# Mutating a nanobody against an archaeal DUF424 domain-containing protein

Target sequence: MPQLSRKEKGSEIVITICDSELFGENFQEGDVKLEIDESFYGGEEATVDECLDALKEATIANMVGSIVEHAIEIGYVDPENVLEVEGVPHAQMARL

Starting nanobody (VHH): QVQLQESGGGLVQAGGSLRLSCAVSGSVLILFGMGWYRQAPGKQREFVASISFRGSTDYRDSVKGRFTISRDNAKNTVYLQMNSLKPEDTAVYYCNADPNWDGDSGLYYEYWGQGTQVTVSS

Computed backbone of the complex, before any changes:
């Protein structure tokens, strides 16, 4: 179940999207570590469509989990720019 | 594989200038932070300068006004222009790159170069 968080920091609109099942989990492959901190990633339960709509307004986005494949399908994320850690996908987006 | 390659170090007389470069290859993620640290023999590594993906900069107080950090996002390359060099600036300078936007995103794999020697003689 994705959770969606929206924060404004200066001129940035920061969107974070993460599956709630991943909260508090730690993933590591080699030197790469992904720790899912609910204080950063926690937000409100949202549908995939609501998450994709929020990405339209983002200047920075952090995406972890099931939303990443949906972002790829609509062209927001290039599959070559996805980092997987123990099978968990992480992707980023930034707009100028 | 992510690789960082520093260049531009060397021997220079006090008052002189050097420009360091660091090119990052192989990163699949955006490098939101890039910067420079330095380490003199027998001392701990210390922060020199950093620059965000959007161009916001930060400097160690002792180099403000003498050093300028910049980056070329298209090339994933960070530069350090060092003017008015002093013998106290002598150190190995290390490039750093960080894909973490906000420090709290939980992604920990920042990258370090092998370093480039800067030697400032009187």
């Amino acid at each position: 179940m994705p959770q969606l968080s929206r924060k404004e920091k200066g001129s940035e609109i920061v969107i974070t999207i993460c599956d709630s099942e991943l909260f508090g989990e730690n993933f590591q492959e080699g030197d790469v570590k992904l720790e899912i901190d609910e204080s950063f990633y926690g937000g409100e339960e949202a549908t995939v469509d609501e998450c994709l709509d929020a990405l339209k307004e983002a200047t920075i986005a952090n995406m972890v989990g099931s939303i990443v494949e949906h972002a790829i399908e609509i062209g927001y994320v290039d599959p070559e720019n996805v980092l997987e850690v123990e099978g968990v996908p992480h992707a980023q987006m930034a707009r100028l | 594989q992510v690789q960082l390659q520093e260049s531009g170090g060397g021997l220079v007389q006090a008052g002189g200038s050097l420009r360091l470069s660091c090119a990052v290859s192989g990163s699949v993620l955006i490098l939101f932070g890039m910067g420079w640290y330095r380490q003199a023999p027998g001392k701990q590594r210390e922060f020199v300068a950093s620059i965000s993906f959007r161009g916001s900069t930060d400097y160690r107080d002792s180099v403000k006004g003498r050093f300028t950090i910049s980056r070329d996002n298209a090339k994933n390359t960070v530069y350090l222009q060092m003017n008015s060099l002093k013998p106290e600036d002598t150190a190995v300078y290390y490039c750093n790159a960080d894909p973490n936007w906000d420090g709290d995103s939980g992604l920990y794999y920042e990258y370090w170069g092998q370093g480039t020697q800067v030697t400032v003689s009187s």

The site on this DUF424 protein consists largely of strands and their adjoining loops. The nanobody's CDR1 lies against target L83 and Q92, while CDR2 reaches target E12 and A94. CDR3 covers target I60 and F40, and pairs its backbone with the strand carrying target K33 and E35.

None of these binders has been made or tested, so every structure and binding effect is a prediction. Numbering is sequential along each chain and follows no antibody scheme. Each design adds mutations to the parent sequence, meaning the best nanobody so far.

## V28→L and Y109→I

Placed in the starting sequence, V28→L and Y109→I shift predicted binding unfavorably. In the parent sequence, V28 in CDR1 rests against target N81 and L83, and Y109 in CDR3 against target V32 and L83. Both mutations therefore alter the packing around one target leucine. The design yields no reliable model of the complex, so the cause remains uncertain, and neither mutation is kept.

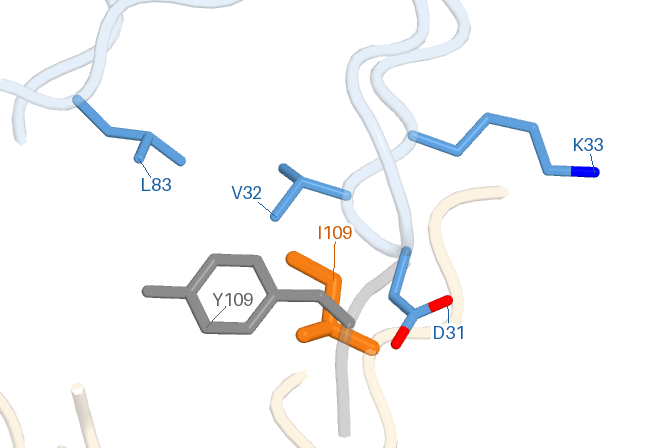
Y109→I, overlaid on the parent pose, with the old side chain gray, the new one orange and target D31, V32, K33 and L83 blue. Here and below, any dashes link polar atoms that lie close in one sampled model; the text counts only contacts that most of the models share.

## V28→Y and D98→N

The computed verdict on V28→Y with D98→N is destabilizing for binding. Tyrosine puts a large ring where valine meets target N81 and L83. Binder D98 has no stable target contact, though removing its charge could affect the shape of CDR3. This design cannot be placed on the target with confidence, and the parent sequence stays.

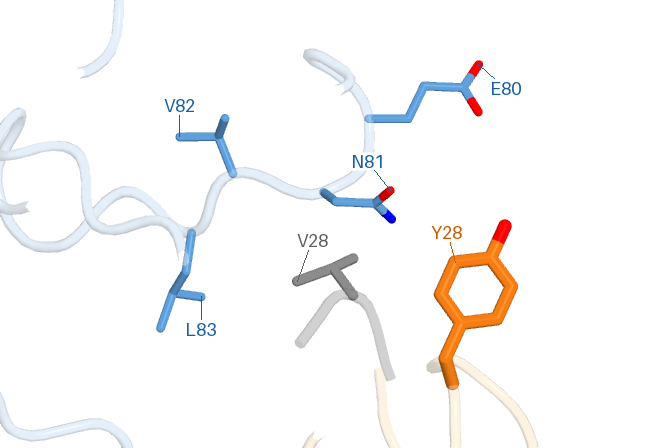
V28→Y, overlaid on the parent pose, beside target E80, N81, V82 and L83.

## V28→N and W101→I

What V28→N and W101→I do to predicted binding is strengthen it. Binder N28 gives up the valine's packing against target N81 and L83. In CDR3, W101 lies against target E12 and I60, whereas I101 meets target I60 and Q92. A compact, branched hydrocarbon may fit this strand surface better than a broad indole.

The whole nanobody also shifts. Binder S27 and D102 gain hydrogen bonds to target N81 and N62, respectively. Binder I30 trades its contact with target M93 and its backbone bond to target Q92 for packing against target L96, and binder L29 leaves target L83. Neither mutation can be credited alone, and both enter the parent sequence.

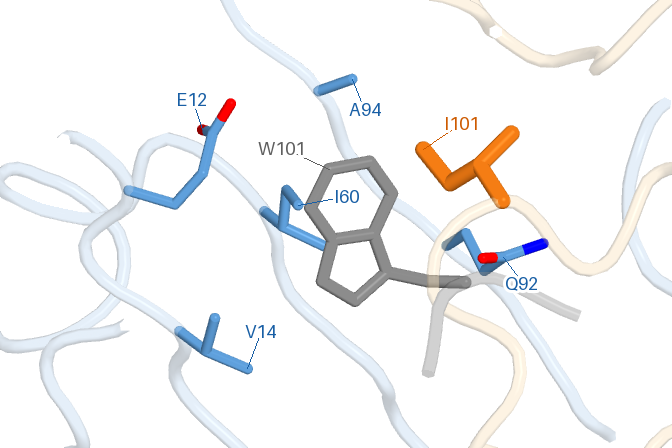
W101→I among target E12, V14, I60, Q92 and A94.

## N100→Y and G106→R

With N100→Y and G106→R, modelled binding weakens sharply. Binder N100 has no persistent target contact, but G106 forms a backbone hydrogen bond with target E35. Glycine permits conformations and close approaches that arginine may not, although there is no dependable pose to confirm this explanation. Both CDR3 mutations are dropped.

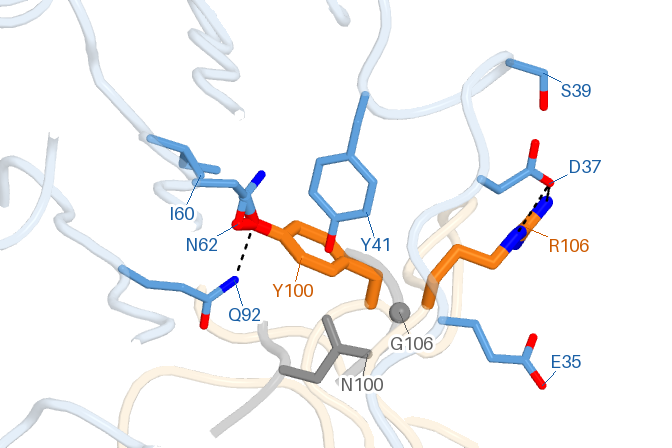
G106→R and N100→Y near target E35, D37, Y41, I60, N62 and Q92.

## D102→F and D104→W

With D102→F and D104→W introduced, predicted affinity falls. Binder F102 replaces a hydrogen bond to target N62 with packing against target K9, V14, F40 and I60. Binder W104 loses the aspartate's salt bridge to target K9 and only grazes target F40. The added hydrophobic contact apparently fails to repay the lost polar interactions, even with a new hydrogen bond from binder Y108 to target E35. Both aspartates stay.

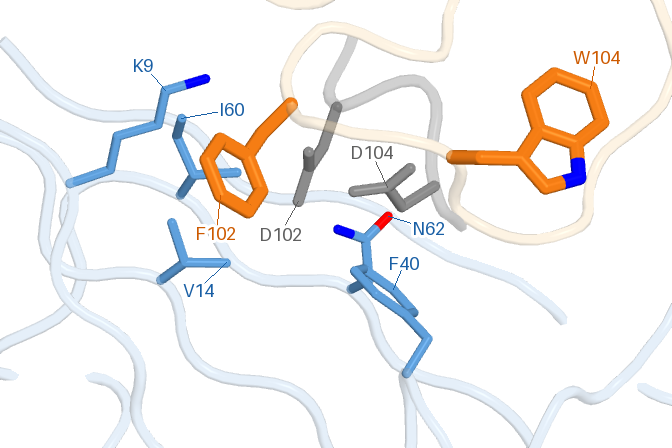
D102→F and D104→W with target K9, V14, F40, I60 and N62.

## F53→L and D104→G

Placed in the parent sequence, F53→L and D104→G leave predicted binding about where it was. In CDR2, L53 preserves the phenylalanine's contacts with target I60 and A94 and adds target L96, while binder R54 gains packing against target E12. Binder G104 gives up the salt bridge to target K9 and most contact with target F40. These changes may offset each other, or each may matter little. The parent sequence is unchanged.

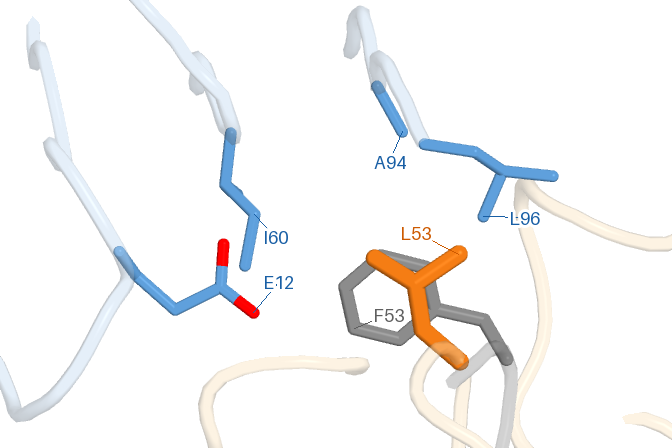
F53→L beside target E12, I60, A94 and L96.

## F53→V and Y111→L

The pairing of F53→V and Y111→L is predicted to destabilize binding. Valine seems too short for this hydrophobic patch, since it loses target I60 and A94 and only brushes target L96. In CDR3, L111 loses the tyrosine's marginal contact with target L83, and binder Y109 exchanges target D31 for L83. Neither mutation is retained.

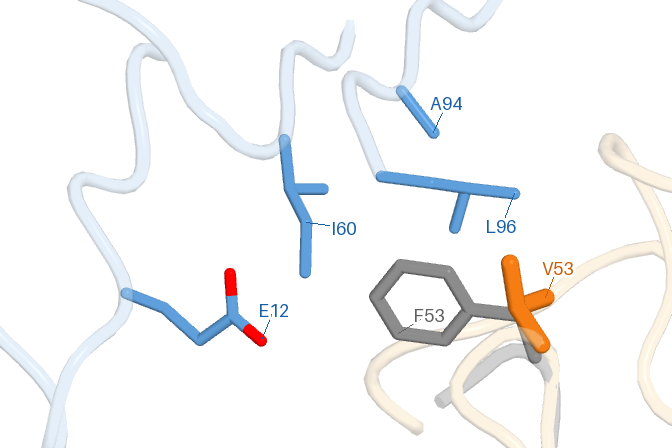
F53→V beside target E12, I60, A94 and L96.

## P99→R and D104→G

The computed effect of P99→R and D104→G is to weaken binding. Binder R99 keeps the backbone hydrogen bond to target Q92, adds a bond to the backbone of target N81 and lies against target L83. Binder G104 again loses the salt bridge to target K9. The arginine's extra contacts do not explain the decline, but proline's ring may help by holding CDR3 in shape. The parent sequence stands.

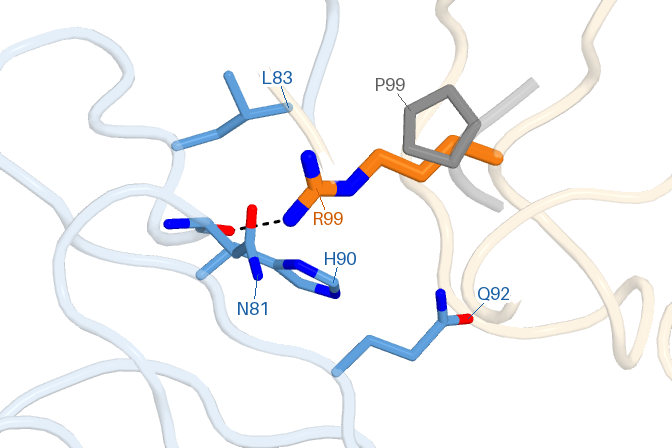
P99→R with target N81, L83, H90 and Q92.

## I101→W and D104→G

With I101→W and D104→G, predicted binding becomes much weaker. Tryptophan returns where isoleucine fits against target I60 and Q92, and glycine removes the charge that pairs with target K9. No trustworthy pose emerges. D104→G is tolerated alongside F53→L, which casts suspicion on the bulky indole or on this particular combination. Both mutations are discarded.

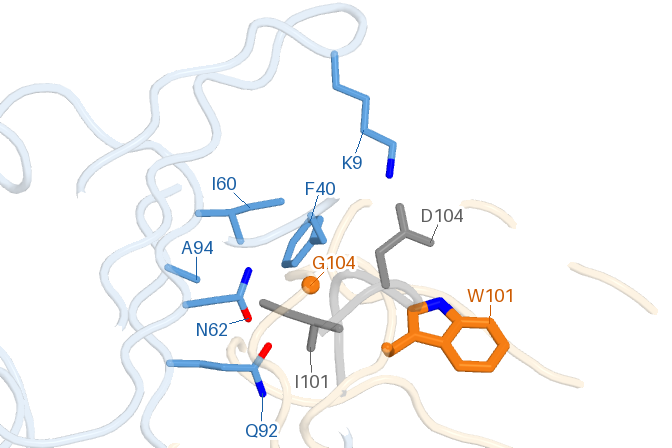
I101→W and D104→G, overlaid on the parent pose, near target K9, F40, I60 and Q92.

## I101→K and D102→N

Once I101→K and D102→N are introduced, expected affinity falls steeply. Neither new residue holds a target contact, so their predecessors' packing against target I60 and Q92 and hydrogen bond to target N62 disappear. Lysine's charge is costly to bury and probably suits the hydrophobic target I60 poorly. New hydrogen bonds elsewhere, to target N81 and H90, do not rescue the design, and it is set aside.

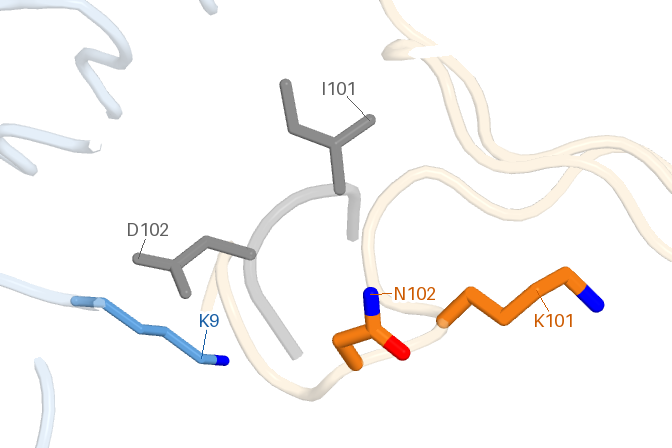
D102→N and I101→K near target K9, with the parent overlaid on the new pose.

## F53→L and I101→W

Added to the parent sequence, F53→L and I101→W shift modelled binding unfavorably. Binder L53 now reaches only target L96, losing target I60 and A94. Binder W101 keeps target I60 but loses Q92, and binder D102 no longer bonds to target N62. Both designs that restore tryptophan fare worse, suggesting that its bulk disturbs neighboring contacts. F53 and I101 remain in the binder.

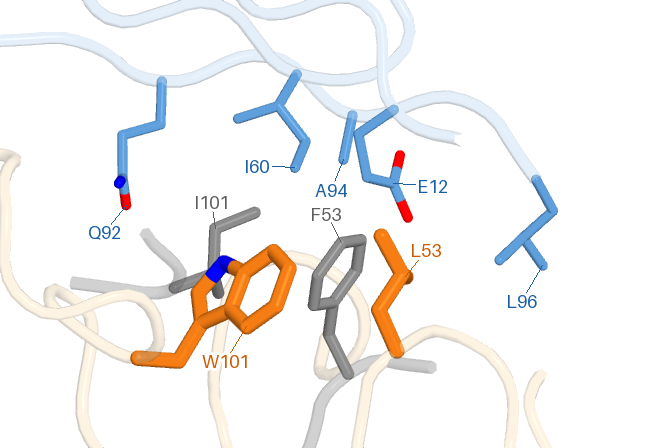
F53→L and I101→W with target E12, I60, Q92, A94 and L96.

## G106→P and Y109→I

For G106→P with Y109→I, the predicted verdict is strongly destabilizing. Binder P106 retains the backbone bond to target E35 and adds packing against target L34, Y41, V64 and H90. Binder I109 keeps target V32 but loses D31. The pose shifts, and binder D104 comes away from target F40. Proline may gain its contacts at the price of a strained loop, though the contacts alone do not account for so large a loss. Neither mutation is kept.

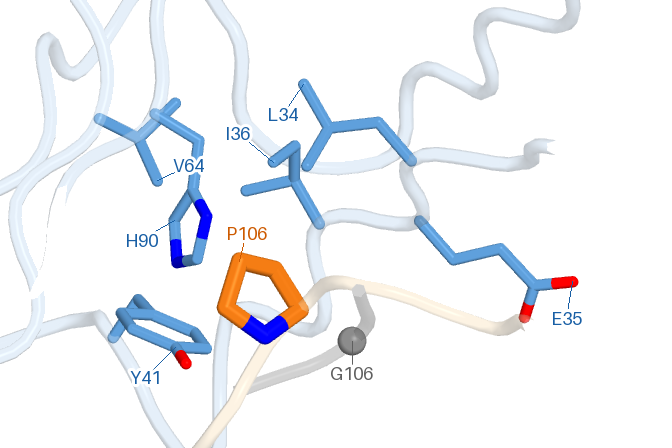
G106→P among target L34, E35, Y41, V64 and H90.

## I30→F and Y108→L

What I30→F and Y108→L do to computed binding is weaken it greatly. In the parent sequence, I30 touches target L96, while Y108 pairs its backbone with target K33 and lies across target K33 and E35. Phenylalanine could crowd CDR1, and leucine lacks tyrosine's flat face. Without a reliable pose these remain conjectures, and the parent sequence stays.

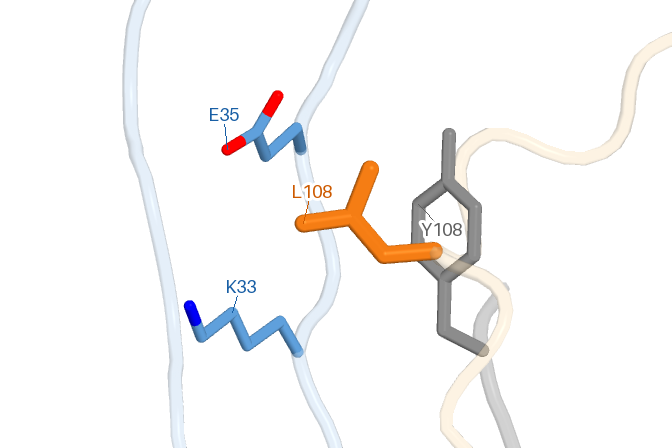
Y108→L beside target K33 and E35.

## G33→E and Y109→V

With G33→E and Y109→V, predicted binding improves. Binder position 33, in CDR1, makes no lasting target contact before or after. Binder V109 keeps target V32 and releases target D31, while binder F53 gains target L96. A small hydrophobic side chain thus seems sufficient at 109. The contacts do not clearly explain the gain, and the similar isoleucine appears in two weaker designs with other partner mutations. Both mutations join the parent sequence.

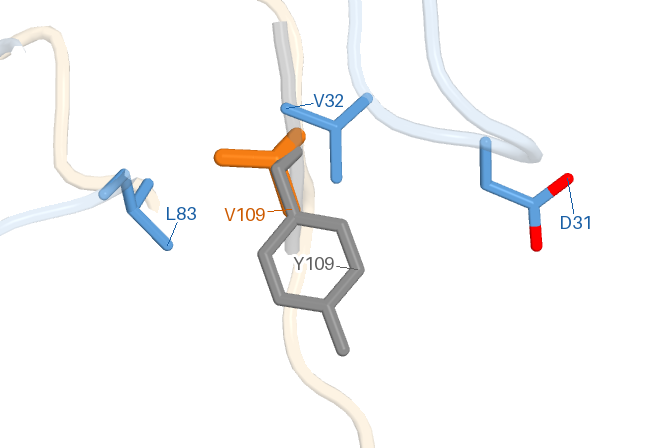
Y109→V with target D31, V32 and L83.

## I101→A and G106→D

With I101→A and G106→D introduced, modelled affinity drops sharply. Alanine removes most of the side chain that meets target I60 and Q92. Aspartate brings a negative charge to where the binder's backbone pairs with the acidic target E35. Either could be harmful, but the complex is too uncertain to show which, and both are dropped.

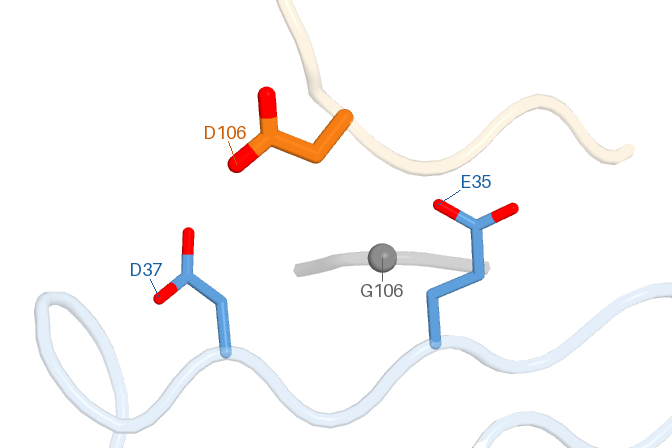
G106→D, overlaid on the parent pose, near target E35 and D37.

## I101→K and Y108→K

Placed in the parent sequence, I101→K and Y108→K cause a large unfavorable shift in predicted binding. Binder K108 preserves the tyrosine's backbone bond to target K33 and its packing against target K33 and E35. Binder K101 again loses target I60 and Q92, and binder L31 loses a backbone bond to target Q92. This points to position 101 as the likelier cause. The parent sequence is retained.

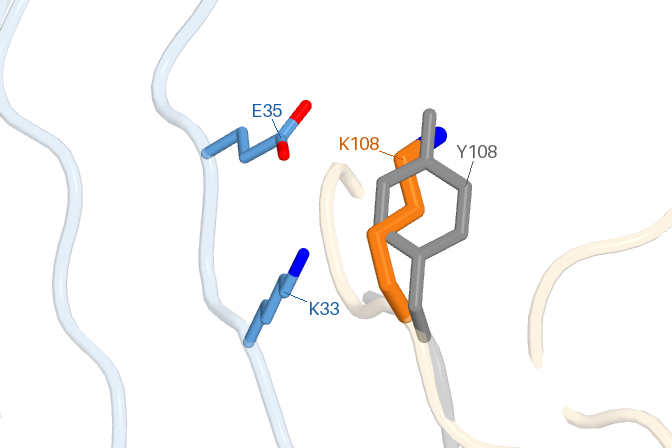
Y108→K beside target K33 and E35.

## D104→G and S105→P

The computed verdict on D104→G with S105→P is stabilizing for binding. In this parent sequence D104 rests against target F40, which glycine only skims. Binder P105 exchanges serine's backbone bond to target Y41 for packing against target D37 and F40, while binder L107 loses target L34. A flexible glycine beside a rigid proline may favor a turn that presents the proline ring to the target's aromatic side chain. Both mutations are carried forward.

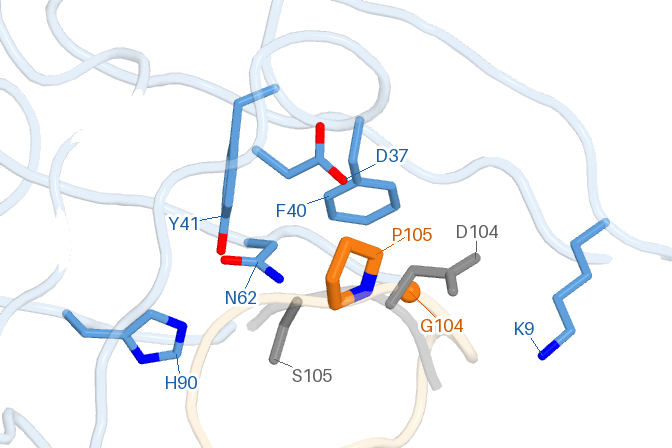
S105→P and D104→G near target K9, D37, F40 and Y41.

## G26→A and P105→A

The predicted effect of G26→A and P105→A is to weaken binding greatly. In CDR1, G26 grazes target E80 and N81, and alanine grazes only the latter. Binder A105 keeps target F40 and recovers the backbone bond to target Y41, but loses target D37. Binder F53 and R54 also lose packing against target E12, and F53 against target L96, although binder D102 gains a salt bridge to target K9. Losing proline's rigidity or glycine's freedom could be responsible, and neither mutation is kept.

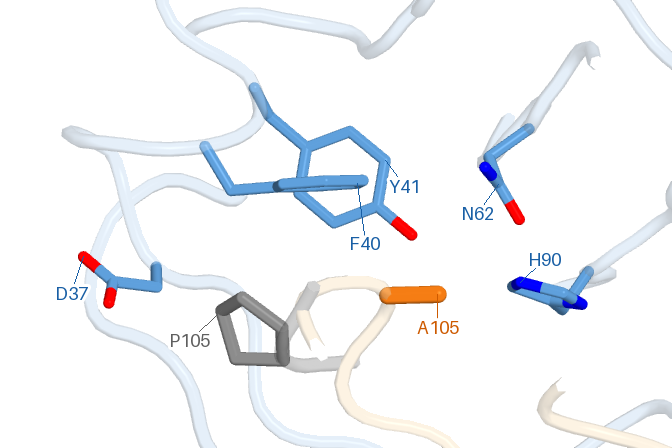
P105→A with target D37, F40, Y41, N62 and H90.

## The resulting nanobody

The best design carries V28→N, G33→E, W101→I, D104→G, S105→P and Y109→V, and its predicted binding is far better than that of the starting nanobody.

Final sequence: QVQLQESGGGLVQAGGSLRLSCAVSGSNLILFEMGWYRQAPGKQREFVASISFRGSTDYRDSVKGRFTISRDNAKNTVYLQMNSLKPEDTAVYYCNADPNIDGGPGLYVEYWGQGTQVTVSS

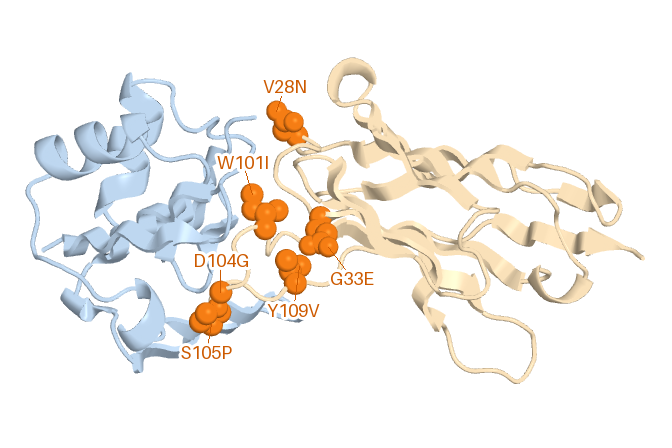
The final complex, with the target pale blue, the nanobody pale orange and the mutated side chains as orange spheres.

## What this target wants from a binder

The predictions favor well-fitted hydrophobic packing around target I60, A94 and L96. The binder supplies it through isoleucines at 30 and 101 and phenylalanine at 53, where leucine is tolerated in one setting. Polar contacts surround this patch: binder R54 pairs with target E12, binder D102 with target N62, binder S27 with target N81, and the backbones of binder L31 and P99 with target Q92.

Along the target strand from V32 to E35, the models favor backbone pairing through binder G106 and Y108, with a small hydrophobic V109 alongside and binder L107 against target L83 and H90. Just before this stretch, glycine and proline at binder 104 and 105 appear to suit the surface at target F40.

Because the mutations come in pairs, individual preferences remain inferences. The predictions argue against replacing binder G106, P99 or D102, against lysine, alanine or tryptophan at 101, and against shortening 53 to valine. They favor preserving loop shape and polar partners over simply adding contacts.